A nanobody against DndE, one mutation at a time

Let us begin with a phenylalanine on a helix of our target, the DNA sulfur modification protein DndE from Pseudomonadota. In the starting model, side chains from all three CDR loops of a nanobody, and from its framework, gathered around this one ring. The structures and binding effects I describe all came from structure prediction, and none was measured at the bench.

Here is the target: MHYSKLRISADATSKLRSLRQRTGVTPNLLCRMAIMTSLEEGPLGGAAIPDEDGSEFNAYTLTGEYGALIAAFLRFVEEGQEPDPPLEDEILLDRLRGHIHRGVGTLSVRAKSPADILRLVPTSA

And here is the starting nanobody: QLQLVESGGGLVQAGGSMRLSCAASRNISGFFVGWHRQAPGKQRELVAKIIRERPYYADSVKGRFTISRDNTKNTVYLQMNSLKVEDTAVYYCAALNFSELSKYWGQGTQVTVSS

Predicted complex (target, then binder):
């Protein structure tokens, strides 16, 4: 999955701003958590492709060094639910936007404080 | 490290049934698991997967194939019924863990469906 920048939905942007204020977590880390949370909920299904009227993230800050691995998880979750096209980079990025959009929505409901965020982040050890 | 070893493949007549097994070398209860297949000259494709506790199937196998897991035996199964010649492929087990940021594949087992 190759990209330099990704623009997210207006709704996700608004919710990220509120989440940052409530939790103290930066929008790029919240987006990574949103991606993971949404992938655990399963494929997007028939959900509409979200708009691109919100914040822009560069690939370095959004996926960092885990871009290829995040793409592999995204393919695993999304493939076979659309029987026709292969998940090419453009389609894969549309799915990534969708997972950010859905995942930010989920975090907005679940994360009220910094402590709530810590429960959602996997710990190494 | 996690090792995945598929077994149960072989030759079967069209209309027949077969059960594939995927033995994991350690506990996989927190993993997403799935079966993919690759026919000669084709790309590897999803057959079935389990995300959390919910199964998902490719349209071509819905109603004929059932994925399941036994976490006490660290094993993933694929029950294949009403087999067709087009199901002929090498079948691969996959396991993914988002918390560990890990992805594993088995070496594959051949399934051949004769008419």
């Amino acid at each position: 999955m190759h990209y330099s920048k990704l623009r997210i939905s207006a709704d996700a942007t608004s919710k990220l701003r509120s989440l940052r204020q409530r939790t103290g977590v930066t929008p790029n880390l919240l987006c990574r958590m949103a991606i993971m949370t949404s992938l655990e909920e399963g494929p997007l299904g028939g959900a509409a492709i979200p708009d691109e009227d919100g914040s822009e993230f560069n690939a370095y800050t959004l996926t960092g060094e885990y871009g290829a691995l995040i793409a592999a998880f995204l393919r695993f979750v999304e493939e076979g639910q659309e029987p026709d096209p292969p998940l090419e980079d453009e389609i894969l990025l549309d799915r990534l936007r969708g997972h950010i959009h859905r995942g930010v929505g989920t975090l907005s409901v679940r994360a009220k404080s910094p402590a709530d965020i810590l429960r959602l982040v996997p710990t190494s050890a | 490290q996690l090792q995945l070893v598929e077994s149960g493949g072989g030759l079967v007549q069209a209309g027949g049934s077969m059960r594939l097994s995927c033995a994991a070398s350690r506990n996989i209860s927190g993993f997403f698991v799935g079966w993919h297949r690759q026919a000669p000259g084709k790309q590897r494709e999803l057959v079935a997967k389990i995300i959390r506790e919910r199964p998902y199937y490719a349209d071509s196998v819905k109603g004929r194939f059932t994925i399941s897991r036994d976490n006490t035996k660290n094993t993933v199964y694929l029950q294949m019924n009403s087999l067709k010649v087009e199901d002929t492929a090498v079948y691969y087990c996959a396991a993914l863990n988002f918390s560990e940021l890990s992805k594993y594949w088995g070496q594959g087992t051949q399934v051949t469906v004769s008419s």

Numbering runs sequentially along each chain, with no antibody scheme, which makes that phenylalanine the target's F76. With L39, L69, F73 and V77 it formed a hydrophobic patch, bordered by the acidic E40 and E79. The nanobody covered the patch with F32 from CDR1, I51 from CDR2, and L96, F98 and L101 from CDR3. A script then chose mutations, and each was made on the running best and compared with it.

The first design carried I51V, in CDR2, and it ranked far worse. The isoleucine had rested against the target's G42 and V77, where a loop lay beside a helix. With valine, the prediction could not place the nanobody reliably, so there were no new contacts to inspect. Valine is just one carbon smaller, which suggests that the fit here depended on the full reach of isoleucine.

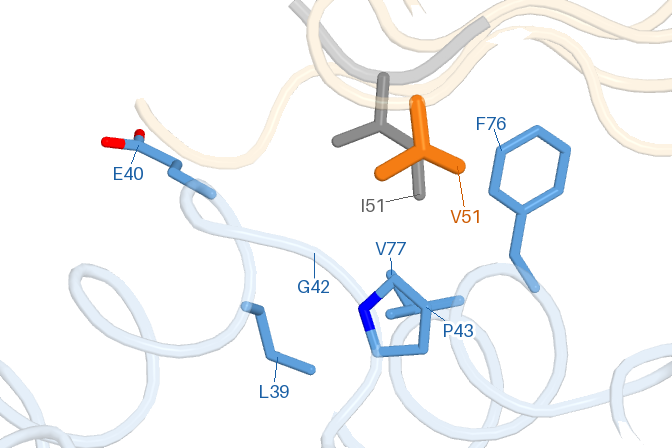
The I51V site, with the old side chain in gray, the new one in orange, and target residues including G42, P43, F76 and V77 in blue. Only one of the repeated predictions is pictured each time, with dashes for its possible hydrogen bonds; the text counts only contacts that most of the models share.

With I51Y, at the same position, the nanobody was expected to be a much weaker binder. Again no trustworthy arrangement emerged to replace the packing against the target's G42 and V77. A smaller side chain and a bulky aromatic one had both fared badly, so I would infer a space with a narrow tolerance for size and shape.

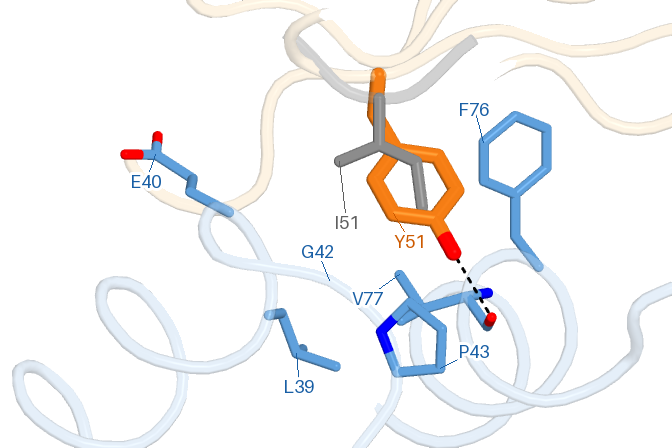
I51Y, shown with the target's G42, P43, F76 and V77.

Next came K49W, also in CDR2, which ranked far worse. The lysine had lain against the target's F76 while donating hydrogen bonds to the backbone of F76, V77 and E79. Carbonyl groups left exposed at the end of a helix are natural partners for a flexible, positively charged side chain. A rigid indole probably could not reproduce that arrangement, although the variant's placement was too uncertain to show what it did instead.

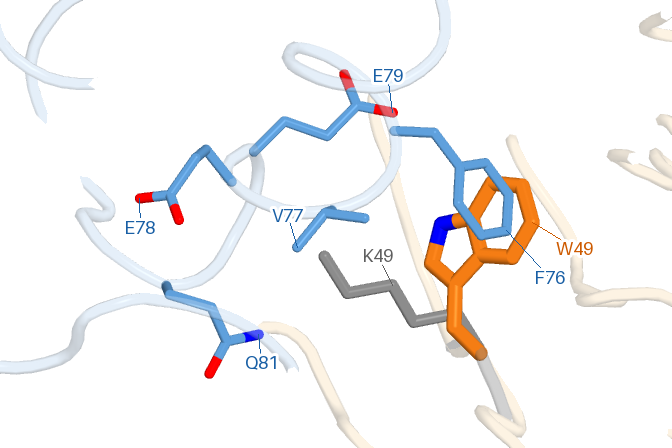
K49W laid onto the earlier design's pose, beside target residues F76, V77, E78, E79 and Q81.

Y56R made the modelled interface deteriorate sharply. This CDR2 tyrosine had leaned on the target's P43 and Q81, and with arginine the complex had no convincing geometry. Aromatic rings sit well against proline, so losing that pairing is a plausible cause.

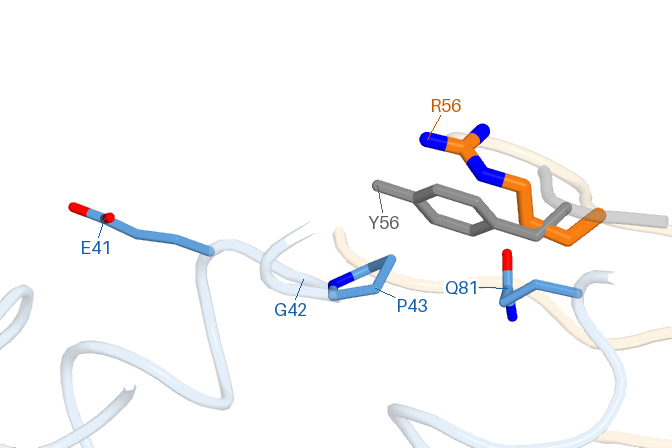
Y56R, with the target's E41, G42, P43 and Q81.

One residue along, Y57E ranked about the same as the running best. This tyrosine had only grazed the target's G80 and Q81, and glutamate found no lasting partner. Some packing elsewhere dropped away, including that of the binder's Y56 on Q81, at no evident cost. Notice how differently two adjacent tyrosines responded to a charged replacement. The starting nanobody remained the running best.

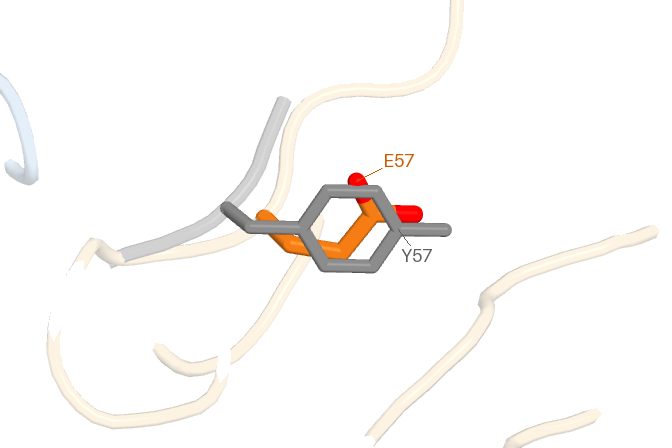
Y57E, with no target residue near enough to be drawn.

The design with G34N, in CDR1, was expected to be a weaker binder. The glycine had been just within reach of the target's F76, and the asparagine variant could not be positioned with confidence. A glycine can look like an invitation to add contacts, but here the absence of a side chain may have been what left room for the target's ring.

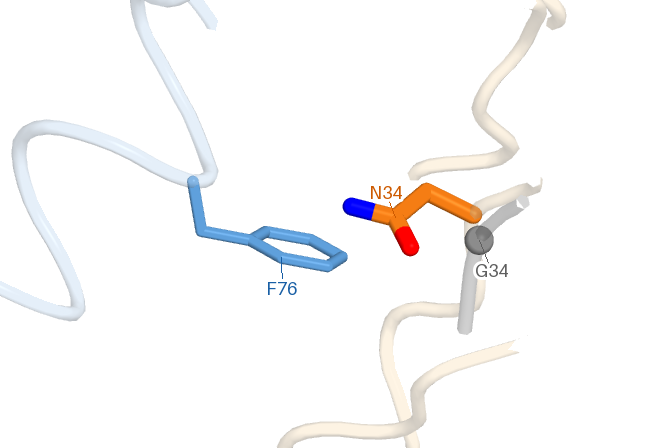
G34N next to the target's F76.

In CDR3, L101T ranked worse. Leucine had touched the target's Y66, L69 and F73, whereas threonine merely brushed A68 and L69. Other contacts rearranged: the binder's R52 gained a salt bridge to the target's E40, while the binder's H36 came away from F76. The likely problem was that a short, polar side chain left this hydrophobic end of the site poorly covered.

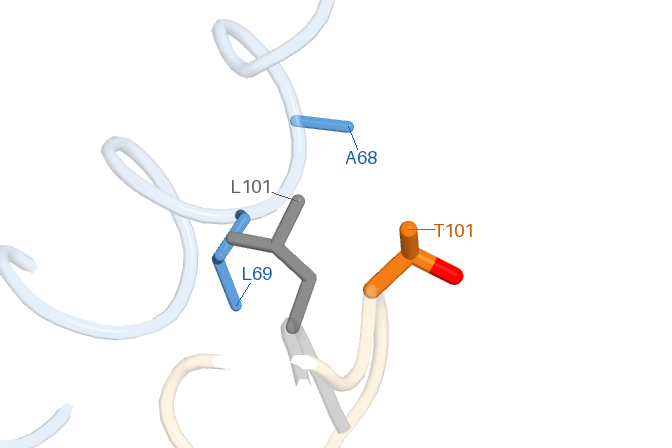
L101T with target residues A68 and L69, the old binder laid onto the new pose.

L101F left the ranking essentially unchanged. The ring kept the target's Y66 and L69 and traded F73 for M36, so one large hydrophobic residue seemed able to stand in for another. The same R52 salt bridge appeared here too, and in neither design did it come with a better rank. Leucine stayed in the running best.

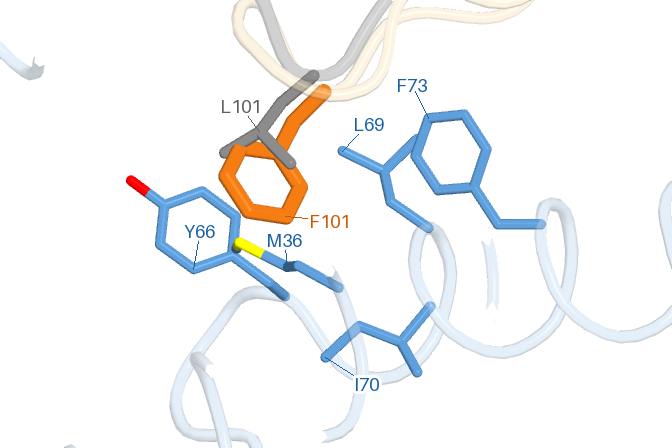
L101F among the target's M36, Y66, L69, I70 and F73.

With L96Q, earlier in CDR3, the modelled interface deteriorated. Leucine had sat against both F73 and F76 of the target, but glutamine kept only a glancing contact with F76. The nanobody shifted, and its F32 left the target's L39, E40 and V77 for F73. I read this as a polar amide being a poor substitute for a hydrocarbon that had helped seat the binder on those rings.

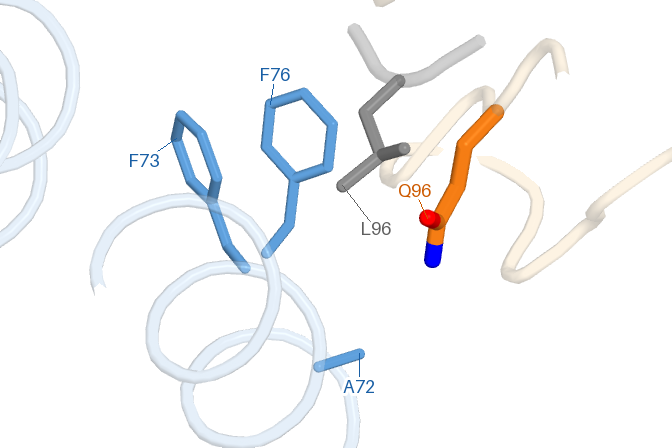
L96Q facing target residues A72, F73 and F76.

Then came L101M, which ranked better and became the running best. Methionine met the same target residues as leucine, Y66, L69 and F73, and a little packing was lost elsewhere, so the contacts alone did not explain the gain. Perhaps an unbranched, flexible hydrophobic chain followed this surface more closely than leucine or phenylalanine, while offering the reach that threonine lacked.

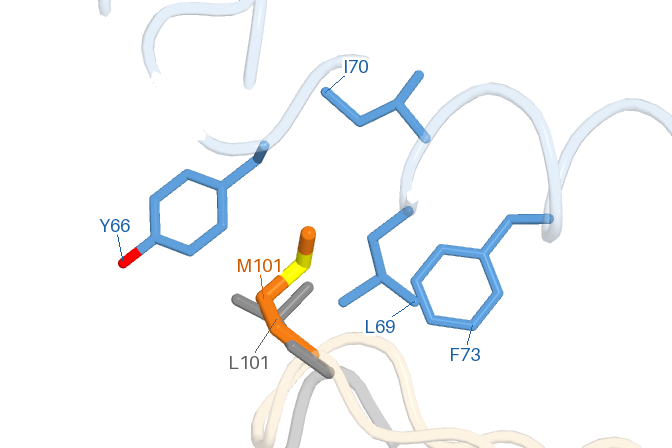
L101M with the target's Y66, L69, I70 and F73.

On that background, F98I was expected to give a stronger binder, and it too was carried forward. In the running best, this CDR3 phenylalanine had contacted the target's I35, M36, L39 and F73. Isoleucine exchanged I35 for E40 and kept the rest. Meanwhile the binder's I51 gained the target's P43 and F76, and the binder's R52 settled against E41 and was no longer near the positive charge of the target's R110. The binder's F32 did lose L39, but the smaller side chain may have let the nanobody as a whole sit more comfortably.

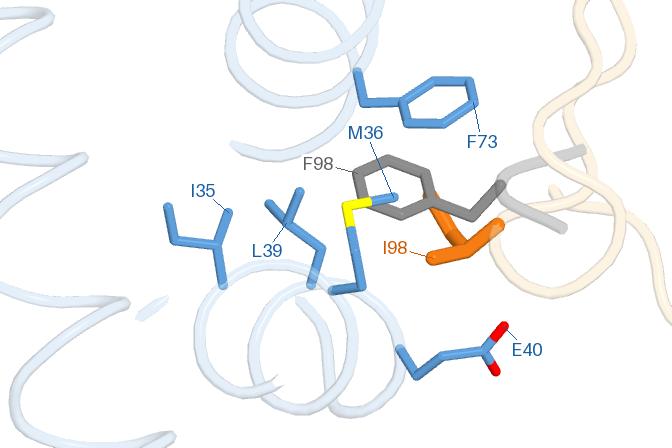
F98I beside target residues I35, M36, L39, E40 and F73.

R54K, in CDR2, ranked level with the running best and was not kept. Neither arginine nor lysine made a persistent contact with the target. The swap also preserved the charge, so there was presumably little for the interface to respond to.

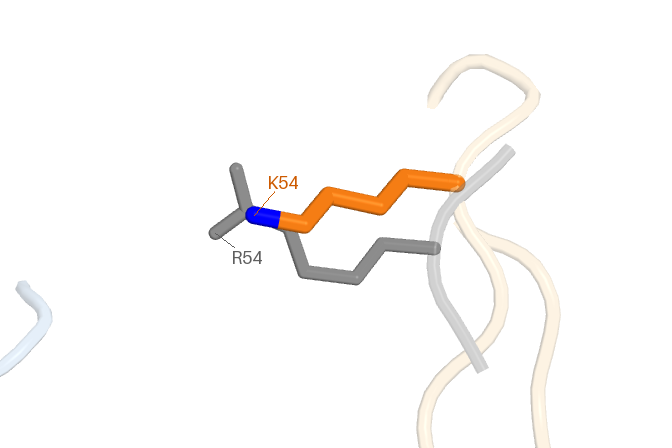
R54K, with no target residue within drawing range.

With K103F, in CDR3, the modelled interface improved, and this mutation joined L101M and F98I in the running best. Lysine had reached only the target's A72. Phenylalanine kept that contact and extended to F73 and F76, which brings us back to the ring we began with. Replacing a charged side chain with an aromatic one probably buried more of the hydrophobic face of that helix.

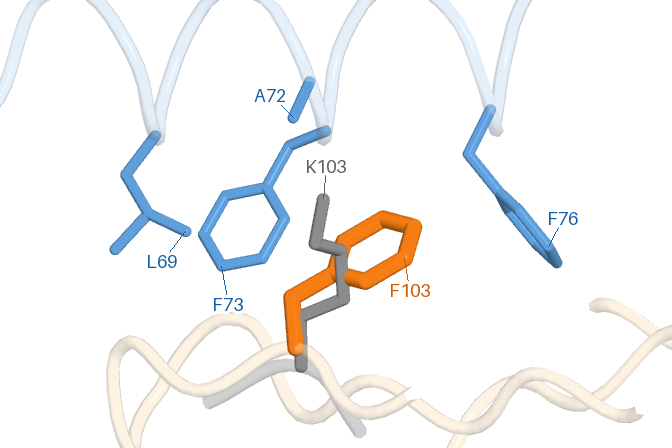
K103F with the target's L69, A72, F73 and F76.

Next door, S102M ranked about the same and was left behind. Serine and methionine both just skimmed the target's F73, and a new contact between the binder's M101 and the target's P122 made no appreciable difference. Extra hydrophobic bulk seemed to count for little at a position so loosely engaged.

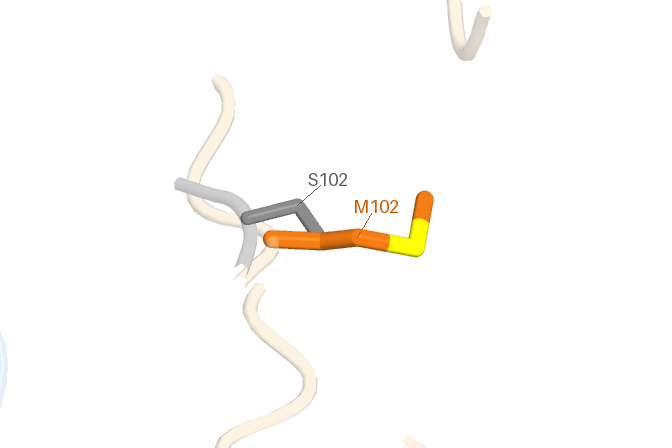
S102M, shown without target residues because none lay close enough.

The design carrying S99F, also in CDR3, was expected to be a weaker binder. The backbone of the serine had made a hydrogen bond to the target's E40. Phenylalanine instead pressed against M36, E40 and P122, and that bond was gone. The binder's R52 also lost its hydrogen bond to the E40 backbone and its contact with E41. The added packing apparently did not repay the disruption along this polar edge.

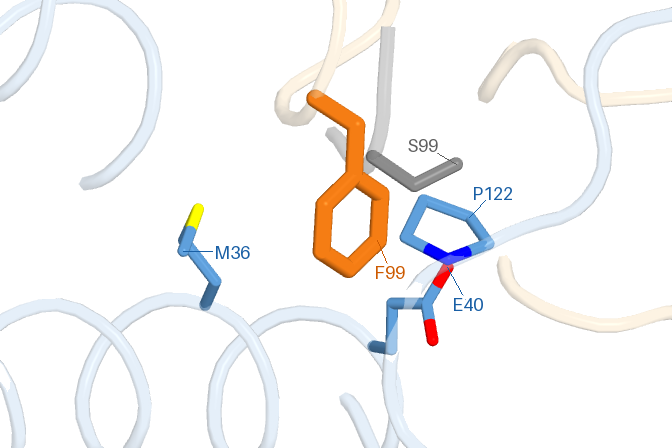
S99F alongside target residues M36, E40 and P122.

Back in CDR2, Y57Q left the modelled interface about as good as before, and the running best stood. Tyrosine had made only faint contact with the target's G80, and glutamine held on to nothing. As with glutamate earlier, the result suggested that this position contributed little.

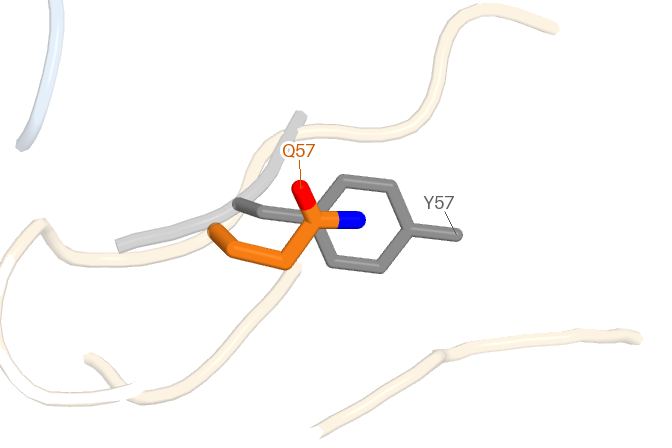
Y57Q, with no target residue near enough to appear.

F32N, in CDR1, ranked worse and was set aside. The phenylalanine had spanned the target's E40, F76 and V77, while asparagine scarcely reached F76, and the binder's I51 lost touch with the target's P43. A small amide was presumably too short and too polar to cover the middle of the patch.

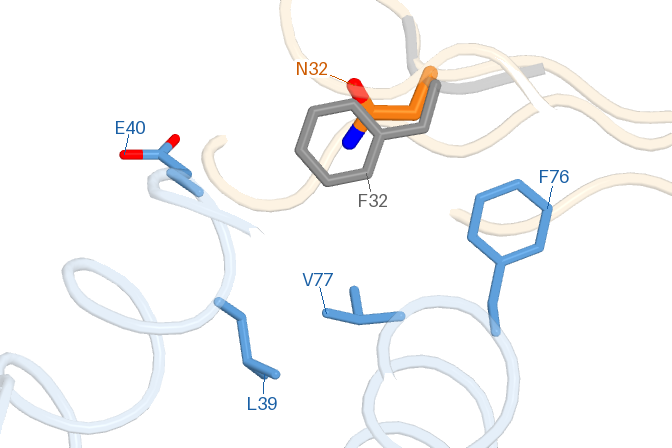
F32N with the target's L39, E40, F76 and V77.

The best design overall was therefore F98I/L101M/K103F, with every retained mutation in CDR3. It ranked far better than the starting nanobody, and its interface was predicted with confidence.

Here is its sequence: QLQLVESGGGLVQAGGSMRLSCAASRNISGFFVGWHRQAPGKQRELVAKIIRERPYYADSVKGRFTISRDNTKNTVYLQMNSLKVEDTAVYYCAALNISEMSFYWGQGTQVTVSS

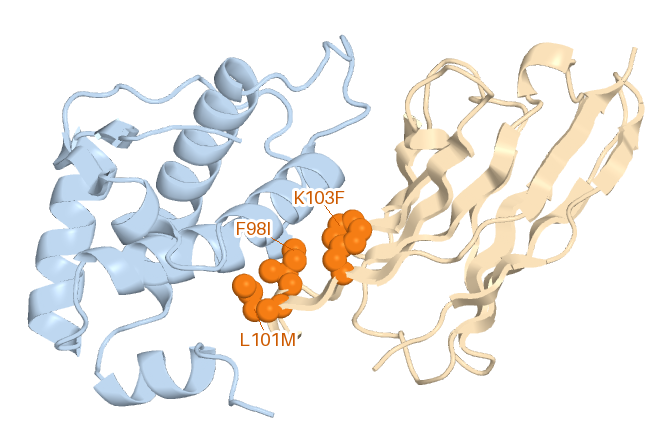
The whole final complex, with the target in pale blue, the binder in pale orange, and the side chains of F98I/L101M/K103F as orange spheres.

So what did this target want from a binder? The predictions favored well-fitted hydrophobic cover for the target's F73, F76 and V77, supplied by aromatic rings at binder positions 32 and 103, leucine at 96 and isoleucine at 51. Toward the target's M36, L39, Y66 and L69, they preferred isoleucine to phenylalanine at binder position 98, and flexible methionine at 101. Around that core, the favored design kept the binder's K49 bonded to the backbone at the helix end, its H36 bonded to E79, its Y56 against P43, and its R52 and the S99 backbone engaged with E40.

The predictions argued against small or polar replacements at binder positions 32, 96 and 101, against resizing 51, against giving up K49 or Y56, and against adding bulk at 34 or 99. They were indifferent to the mutations tried at 54, 57 and 102. Above all, they favored refining side chains that already faced the hydrophobic patch, while preserving the hydrogen bonds at its rim.